# Mutating a minibinder against a DUF1871 family protein

A loop tryptophan was the most distinctive residue of the site on this target, a DUF1871 family protein from Gammaproteobacteria. All structures and binding effects described here were predicted by computation, and none was measured.

Target sequence: MNQLSTKQKSFYKEIARILWEEWDPIGVNDGDNQWNDEYDSYVPHTFKLALDNADASKIAKHLSTAIIQNMGLSSNPNHDLRVAQLITETKIKMLGS

Starting minibinder, 89 residues: SDEGLSPEERARKRIVGRRILPVLRDYERRARALARELRESSDEEDRADLRRKIRKLMIYVIRYMEIADMNDEERALAEEIMRILERAL

In silico complex, binder last:
């Protein structure tokens, strides 16, 4: 049985929103929120890192690696860091730490 | 094309092109499946959904053509995927 708290489920969904709205490394978010699941496969590991208290640097490295290895694109490290910082800030806001 | 690129740029393009090719091969498989499904479907809701998926895949391929460093093989594949999708619509 998978047992995530209500707050953890909300944080998971918020990570999915952040990856679509703020990260979007391919650049396919045109403001239409229909089928905004393009980056959902990256949420589980991002969520695990955040719950394990990984710092923004480690989360940013995961995001950059996904861009390079899974998408075949050049990463934007400063942008990836800003997205990772947003994720860590959001975790604190939603989960208290 | 590789003409005019420094050695470092060619090496980077070769690495990116290798990783991009698996993505494009997957897109090609998805494009052919969507085109076949649309030809075989008679349900209007299903057909509308299939066309939305086709248009979304076209956006992805166009974006890759805009931002990725593609070699000639990869560009030719991306263009073929676009032709498959355009003919299906």
């Amino acid at each position: 049985m998978n047992q995530l708290s209500t707050k953890q489920k909300s944080f998971y969904k918020e990570i999915a929103r952040i990856l679509w709205e703020e990260w979007d490394p391919i650049g396919v978010n045109d403001g239409d929120n229909q089928w905004n699941d393009e980056y959902d496969s990256y949420v589980p590991h991002t969520f695990k890192l955040a719950l394990d208290n990984a710092d923004a640097s480690k989360i940013a490295k995961h995001l950059s690696t996904a861009i390079i290895q899974n998408m075949g694109l050049s990463s934007n490290p400063n942008h990836d860091l800003r997205v990772a910082q947003l994720i860590t800030e959001t975790k604190i806001k939603m989960l208290g730490s | 094309s590789d003409e005019g690129l420094s050695p470092e740029e060619r090496a980077r393009k070769r690495i990116v092109g290798r990783r991009i090719l698996p993505v494009l091969r997957d897109y090609e498989r998805r494009a052919r499946a969507l085109a076949r499904e649309l030809r075989e479907s008679s349900d209007e809701e299903d057909r509308a959904d299939l066309r939305r998926k086709i248009r979304k895949l076209m956006i992805y391929v166009i974006r890759y053509m805009e931002i990725a460093d593609m070699n000639d093989e990869e560009r030719a594949l991306a263009e073929e995927i676009m032709r498959i999708l355009e003919r299906a619509l």

Initially, binder helix 2 lay along that tryptophan, W35, and the target's I26, G27, V28 and E38. The binder's Y64 reached target I26, M71 and L73, while helix 1 met target Q69, M71 and G72. Each design mutated the template, meaning the best binder so far, and was compared with it.

## R63K

R63K left computed binding about the same, so the template stayed. In helix 2, arginine had touched target I26 and G27 and hydrogen-bonded to the I26 backbone. Lysine bonded to the G27 backbone and lay against G27 and V28, apparently an even trade.

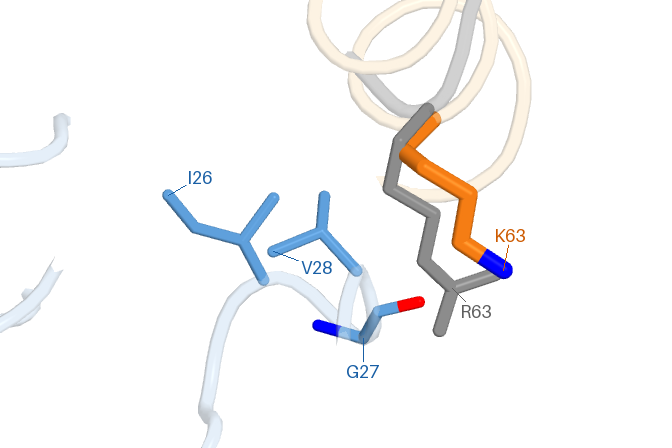
R63K beside target I26, G27 and V28, with the old side chain gray, the new one orange and target residues blue. Throughout, dashed lines are the polar contacts of just the one model drawn; the discussion ignores those that don't recur across predictions.

## R19L and D49N

With R19L and D49N, the design ranked lower. The binder's R19, in helix 1, had rested against target Q69, while D49, in helix 2, had only grazed target W35. The mutant could not be placed reliably, leaving either mutation a possible cause.

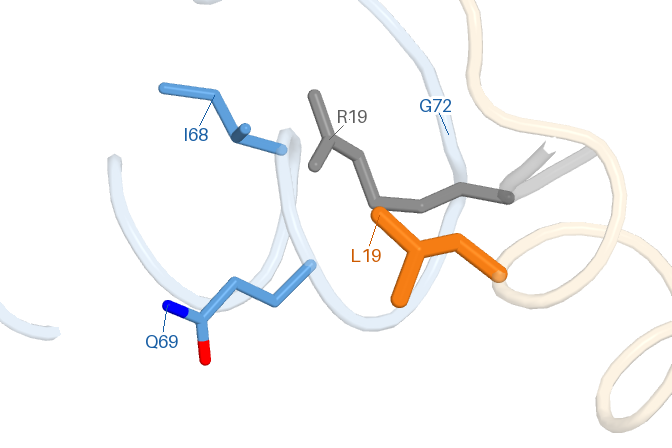
R19L with target I68, Q69 and G72.

## R19F, R52L and R63T

R19F, R52L and R63T together were predicted to bind worse. These arginines had met target Q69, the edge of W35, and I26 and G27, respectively. No dependable binding mode emerged. Again a hydrophobic residue at 19 accompanied a decline, though never in isolation.

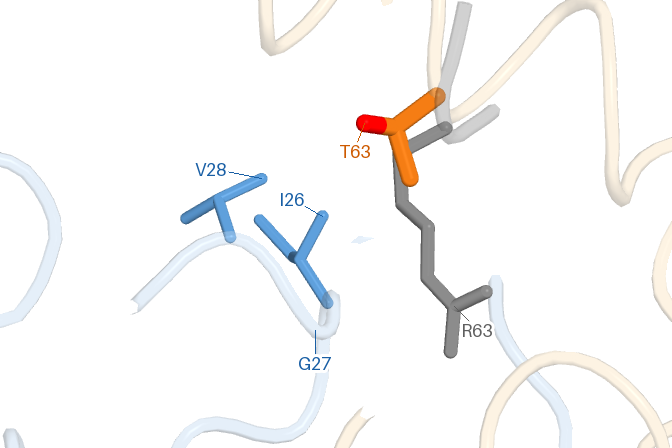
R63T with target I26, G27 and V28.

## I20V and I67A

Computed binding hardly moved with I20V and I67A, and neither was kept. Valine in helix 1 only brushed target G72, while alanine in helix 2 kept target L73 but lost I26. Target E38 exchanged its hydrogen bond with binder Y60 for one with Y27 and a salt bridge with R30, perhaps offsetting the thinner packing.

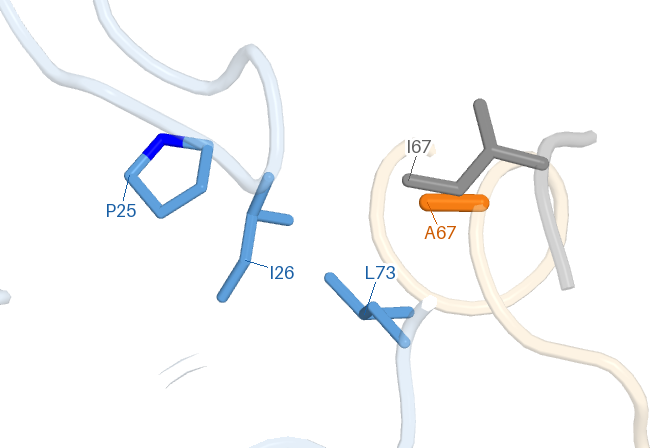
I67A with target P25, I26 and L73.

## P22R and K63 in place of R63

Combining P22R with R63K ranked far higher and gave a new template. Proline had made no lasting target contact, whereas arginine hydrogen-bonded to the target's Q69 backbone. The binder's K63 rested on target V28, and an R30 salt bridge replaced Y60's bond to target E38.

Since R63K alone had been neutral, P22R probably mattered, by itself or with the lysine. Removing a proline may also have steadied helix 1.

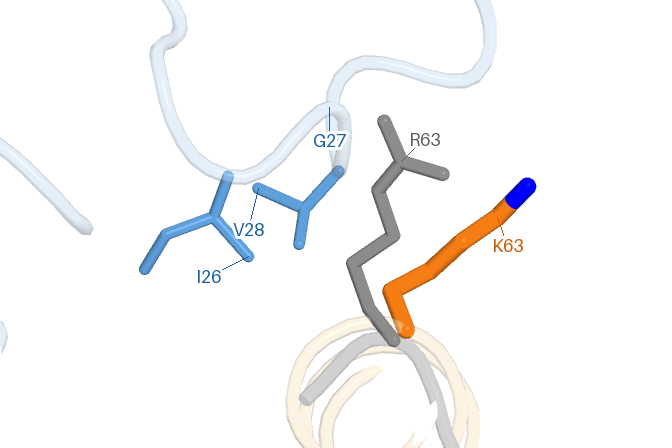
R63K with target I26, G27 and V28.

## K53R and I67V

The design carrying K53R and I67V was predicted to bind better and became the template. Arginine in helix 2 touched target W35 more lightly than lysine had, while valine preserved the hydrophobic contacts with target I26 and L73. The contacts did not explain the gain.

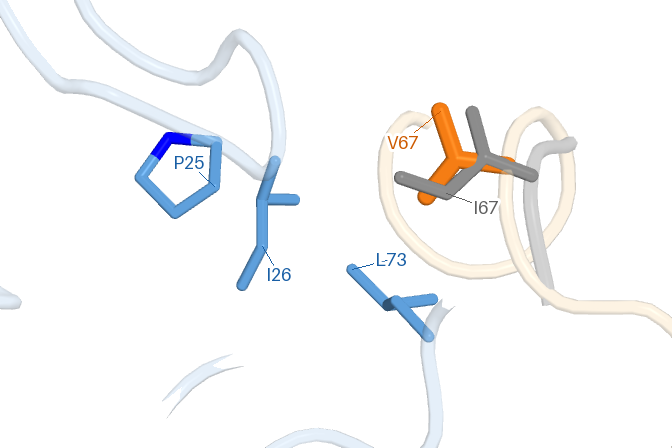
I67V with target P25, I26 and L73.

## E86R

E86R made no appreciable difference to the ranking and was set aside. Neither charge at this helix 3 position engaged the target consistently.

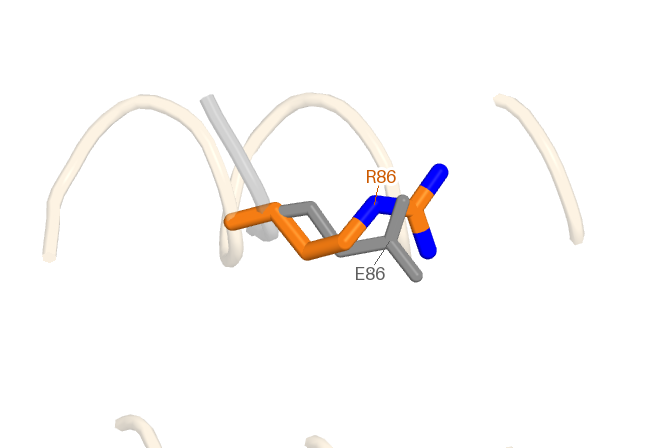
E86R, with no target residue near enough to draw.

## R12E

Predicted binding stayed level with R12E, and the template was retained. This charge reversal in helix 1 had no persistent target contact to break and formed none.

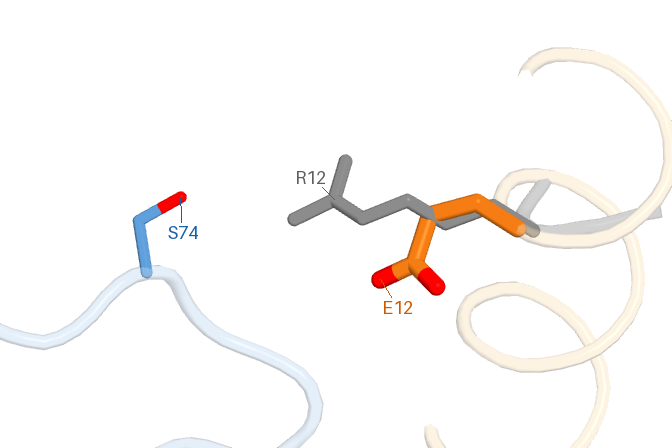
R12E with target S74.

## G17A, E74N and E86R

Computed binding went up with G17A, E74N and E86R, and all were carried forward. None held a target contact before or after, but binder I20 settled back against target G72. E86R alone had been neutral, pointing toward the other mutations. Alanine favors helices more than glycine does and may have stiffened helix 1, though it was not tested separately.

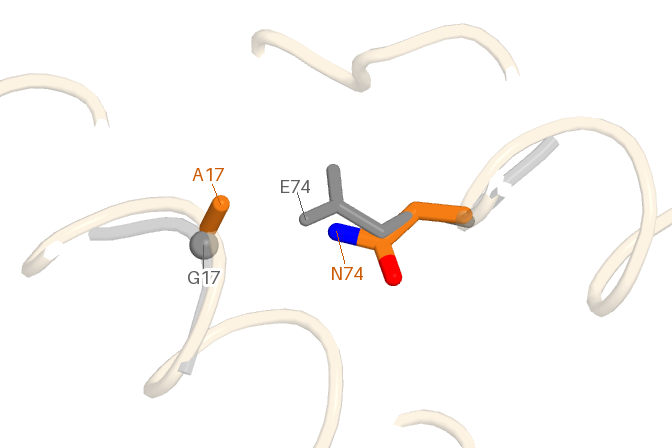
G17A and E74N, with no target residue near enough to draw.

## R53Q and N74H

R53Q with N74H was expected to hurt and was dropped. Glutamine lay more fully against target W35 than arginine had, and position 74 in helix 3 still had no target partner. Binder K56 lost its packing against target D32. That loss, or removing positive charge near an acidic loop, may have contributed.

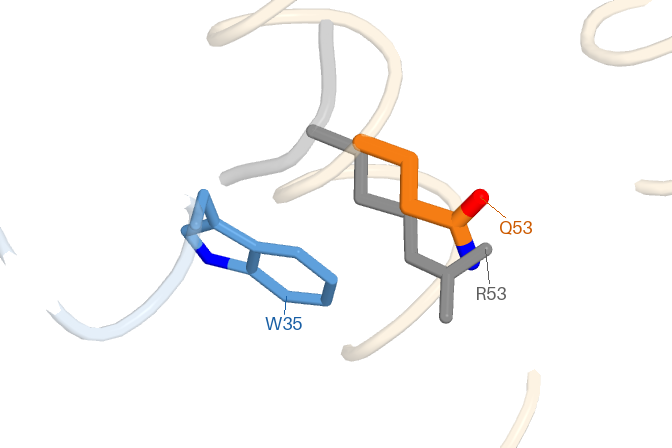
R53Q with target W35.

## I20M, Y27D and V67T

The combination of I20M, Y27D and V67T ranked far lower. Binder I20 had contacted target G72, Y27 had skimmed I26 and E38, and V67 had covered I26 and L73. The mutant's placement was uncertain. Aspartate near E38 or a hydroxyl against the hydrophobic patch could have been costly, but the effects were inseparable.

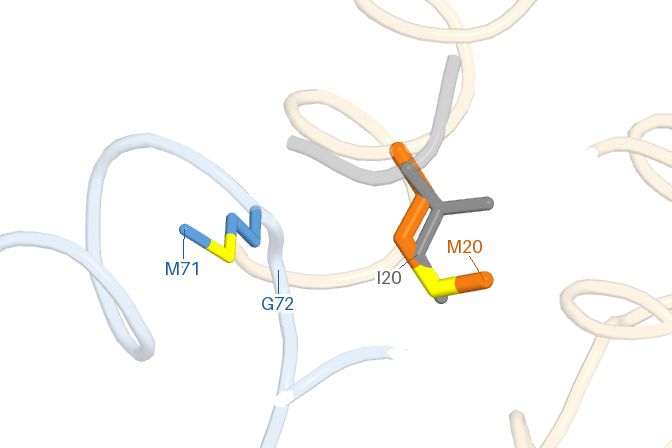
I20M, laid onto the earlier design's pose, with target M71 and G72.

## K56H and Y60A

K56H and Y60A, both in helix 2, left predicted binding roughly unchanged and were not adopted. Histidine gave up lysine's salt bridges with target D30 and D32 and its contact with W35. Tyrosine had lain against target V28 and E38 and bonded to the W35 backbone, whereas alanine only grazed I26, V28 and E38. Binder I20 also left target G72. Either these contacts were dispensable or a hidden benefit balanced their loss.

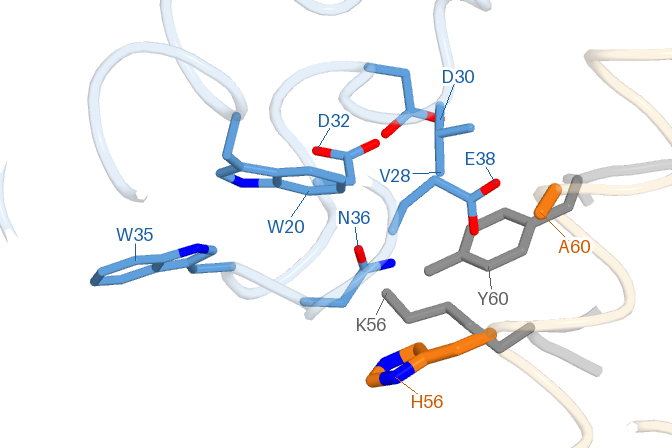
Y60A and K56H with target V28, D30, D32, W35 and E38.

## V23T and K56I

Computed binding fell sharply with V23T and K56I. The binder's V23, in helix 1, had leaned on target M71, and K56 had paired with target D30 and D32. No trustworthy complex was obtained. Since K56 had just been replaced without an overall penalty, suspicion fell on the polar threonine, although isoleucine might also have fitted poorly.

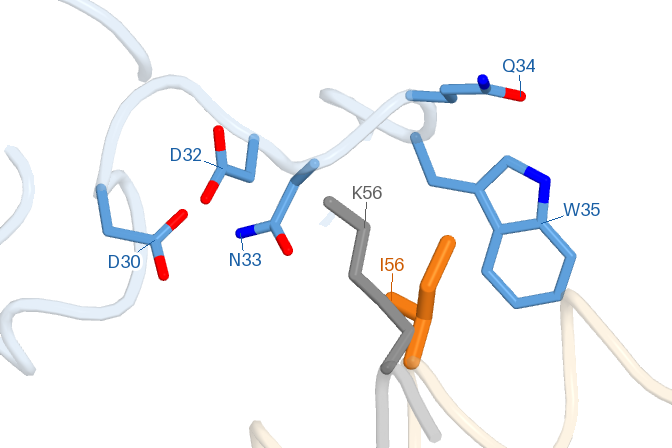
K56I with target D30, D32, N33, Q34 and W35.

## Y27N and K63Y

Y27N with K63Y was predicted to bind much worse. Binder Y27 had lightly touched target I26 and E38, while K63 had lain across G27 and V28. The mutant had no well-defined position on the target. A rigid ring at 63 might have crowded the loop, or losing the ring at 27 might have mattered.

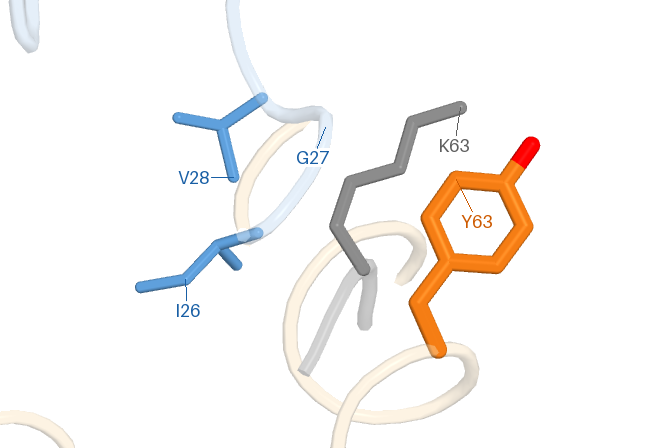
K63Y with target I26, G27 and V28.

## A68V

A68V alone ranked far lower. In the binder loop after helix 2, valine pressed against target L73, which alanine had only brushed. Meanwhile binder I20 lost target G72, K63 lost G27 and Y64 lost L73. The added bulk appeared to wedge the surrounding interface apart.

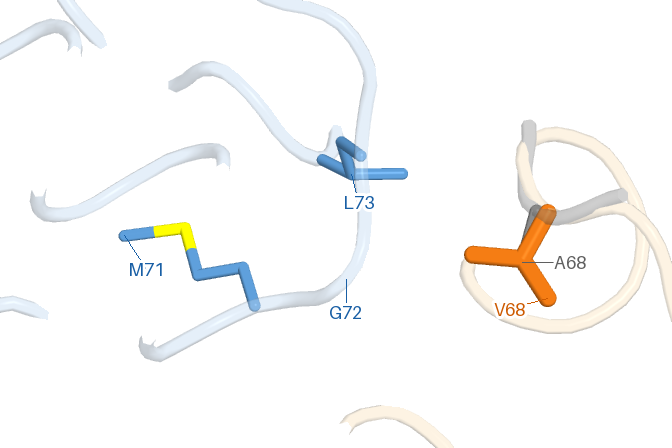
A68V with target M71, G72 and L73.

## I15R, V23T and E79R

I15R, V23T and E79R sent computed binding steeply down. Positions 15 in helix 1 and 79 in helix 3 had no stable target contact in either form. Threonine traded valine's packing against target M71 for a hydrogen bond to the N70 backbone, and binder V67 lost target I26. Both designs containing V23T had fallen far, suggesting a need for nonpolar contact here, though neither isolated it.

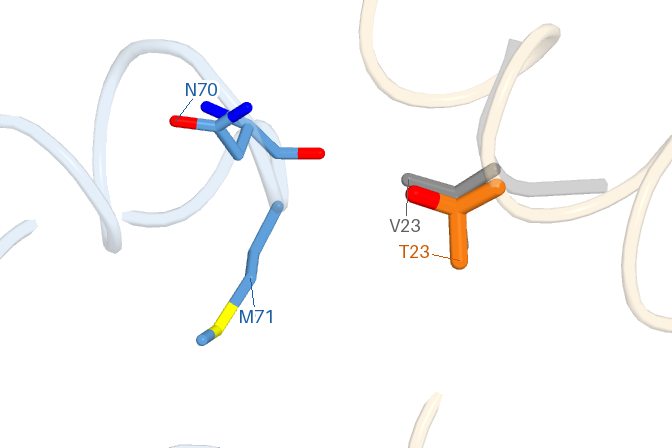
V23T with target N70 and M71.

## Y60V

Y60V was predicted to bind better and became the template. Valine kept the contacts with target V28 and E38 but gave up tyrosine's bond to the W35 backbone. Binder K56 took over bonding to that backbone, leaving target D30 and D32. A compact hydrophobic side chain seemed sufficient at 60, perhaps retaining packing that alanine could not.

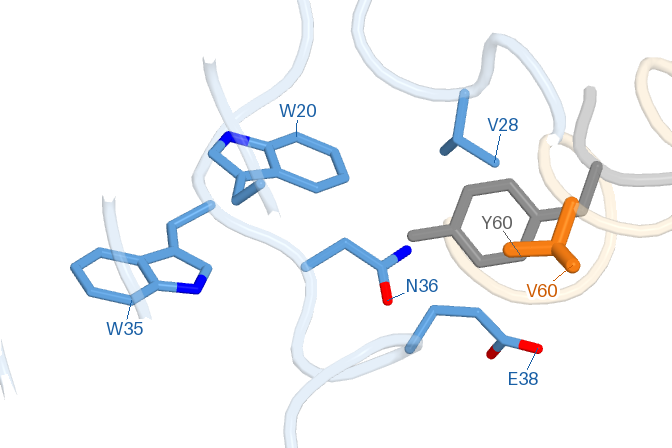
Y60V with target W20, V28, W35, N36 and E38.

## What the target favored

The best design carried G17A, P22R, K53R, Y60V, R63K, I67V, E74N and E86R. It ranked far higher than the start, with a confidently predicted interface.

Final sequence: SDEGLSPEERARKRIVARRILRVLRDYERRARALARELRESSDEEDRADLRRRIRKLMIVVIKYMEVADMNDENRALAEEIMRILRRAL

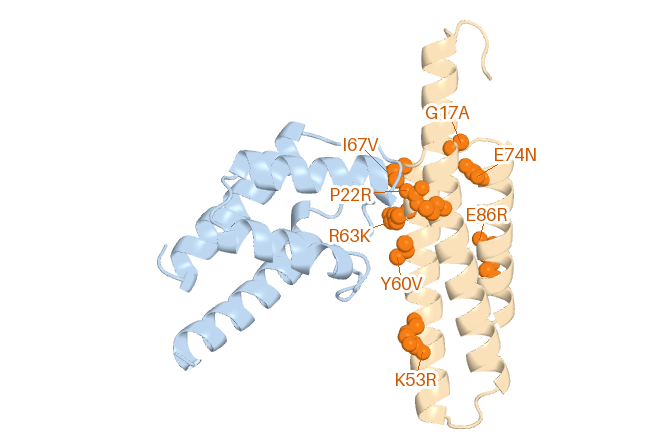
The final complex, with the target pale blue, the binder pale orange and side chains differing from the start as orange spheres.

The predictions favored nonpolar cover for target I26, V28, M71 and L73, supplied by binder V23, V60 and V67 and by Y64, which also hydrogen-bonded to the M71 backbone but was never varied. Binder I20 met target G72, and I59 met N33.

Long, basic side chains suited the surrounding positions: binder R19 against target Q69 and G72, R30 paired with E38, K56 at the W35 backbone and K63 across G27 and V28. Arginine at 22 and alanine at 17 accompanied gains, although neither was among the final interface's main contacts.

The clearest thing to avoid was added bulk at binder position 68. With less certainty, because they came in combinations, the predictions also disfavored threonine at 23 or 67, hydrophobic replacements for R19, small polar residues at 27, and threonine or tyrosine at 63.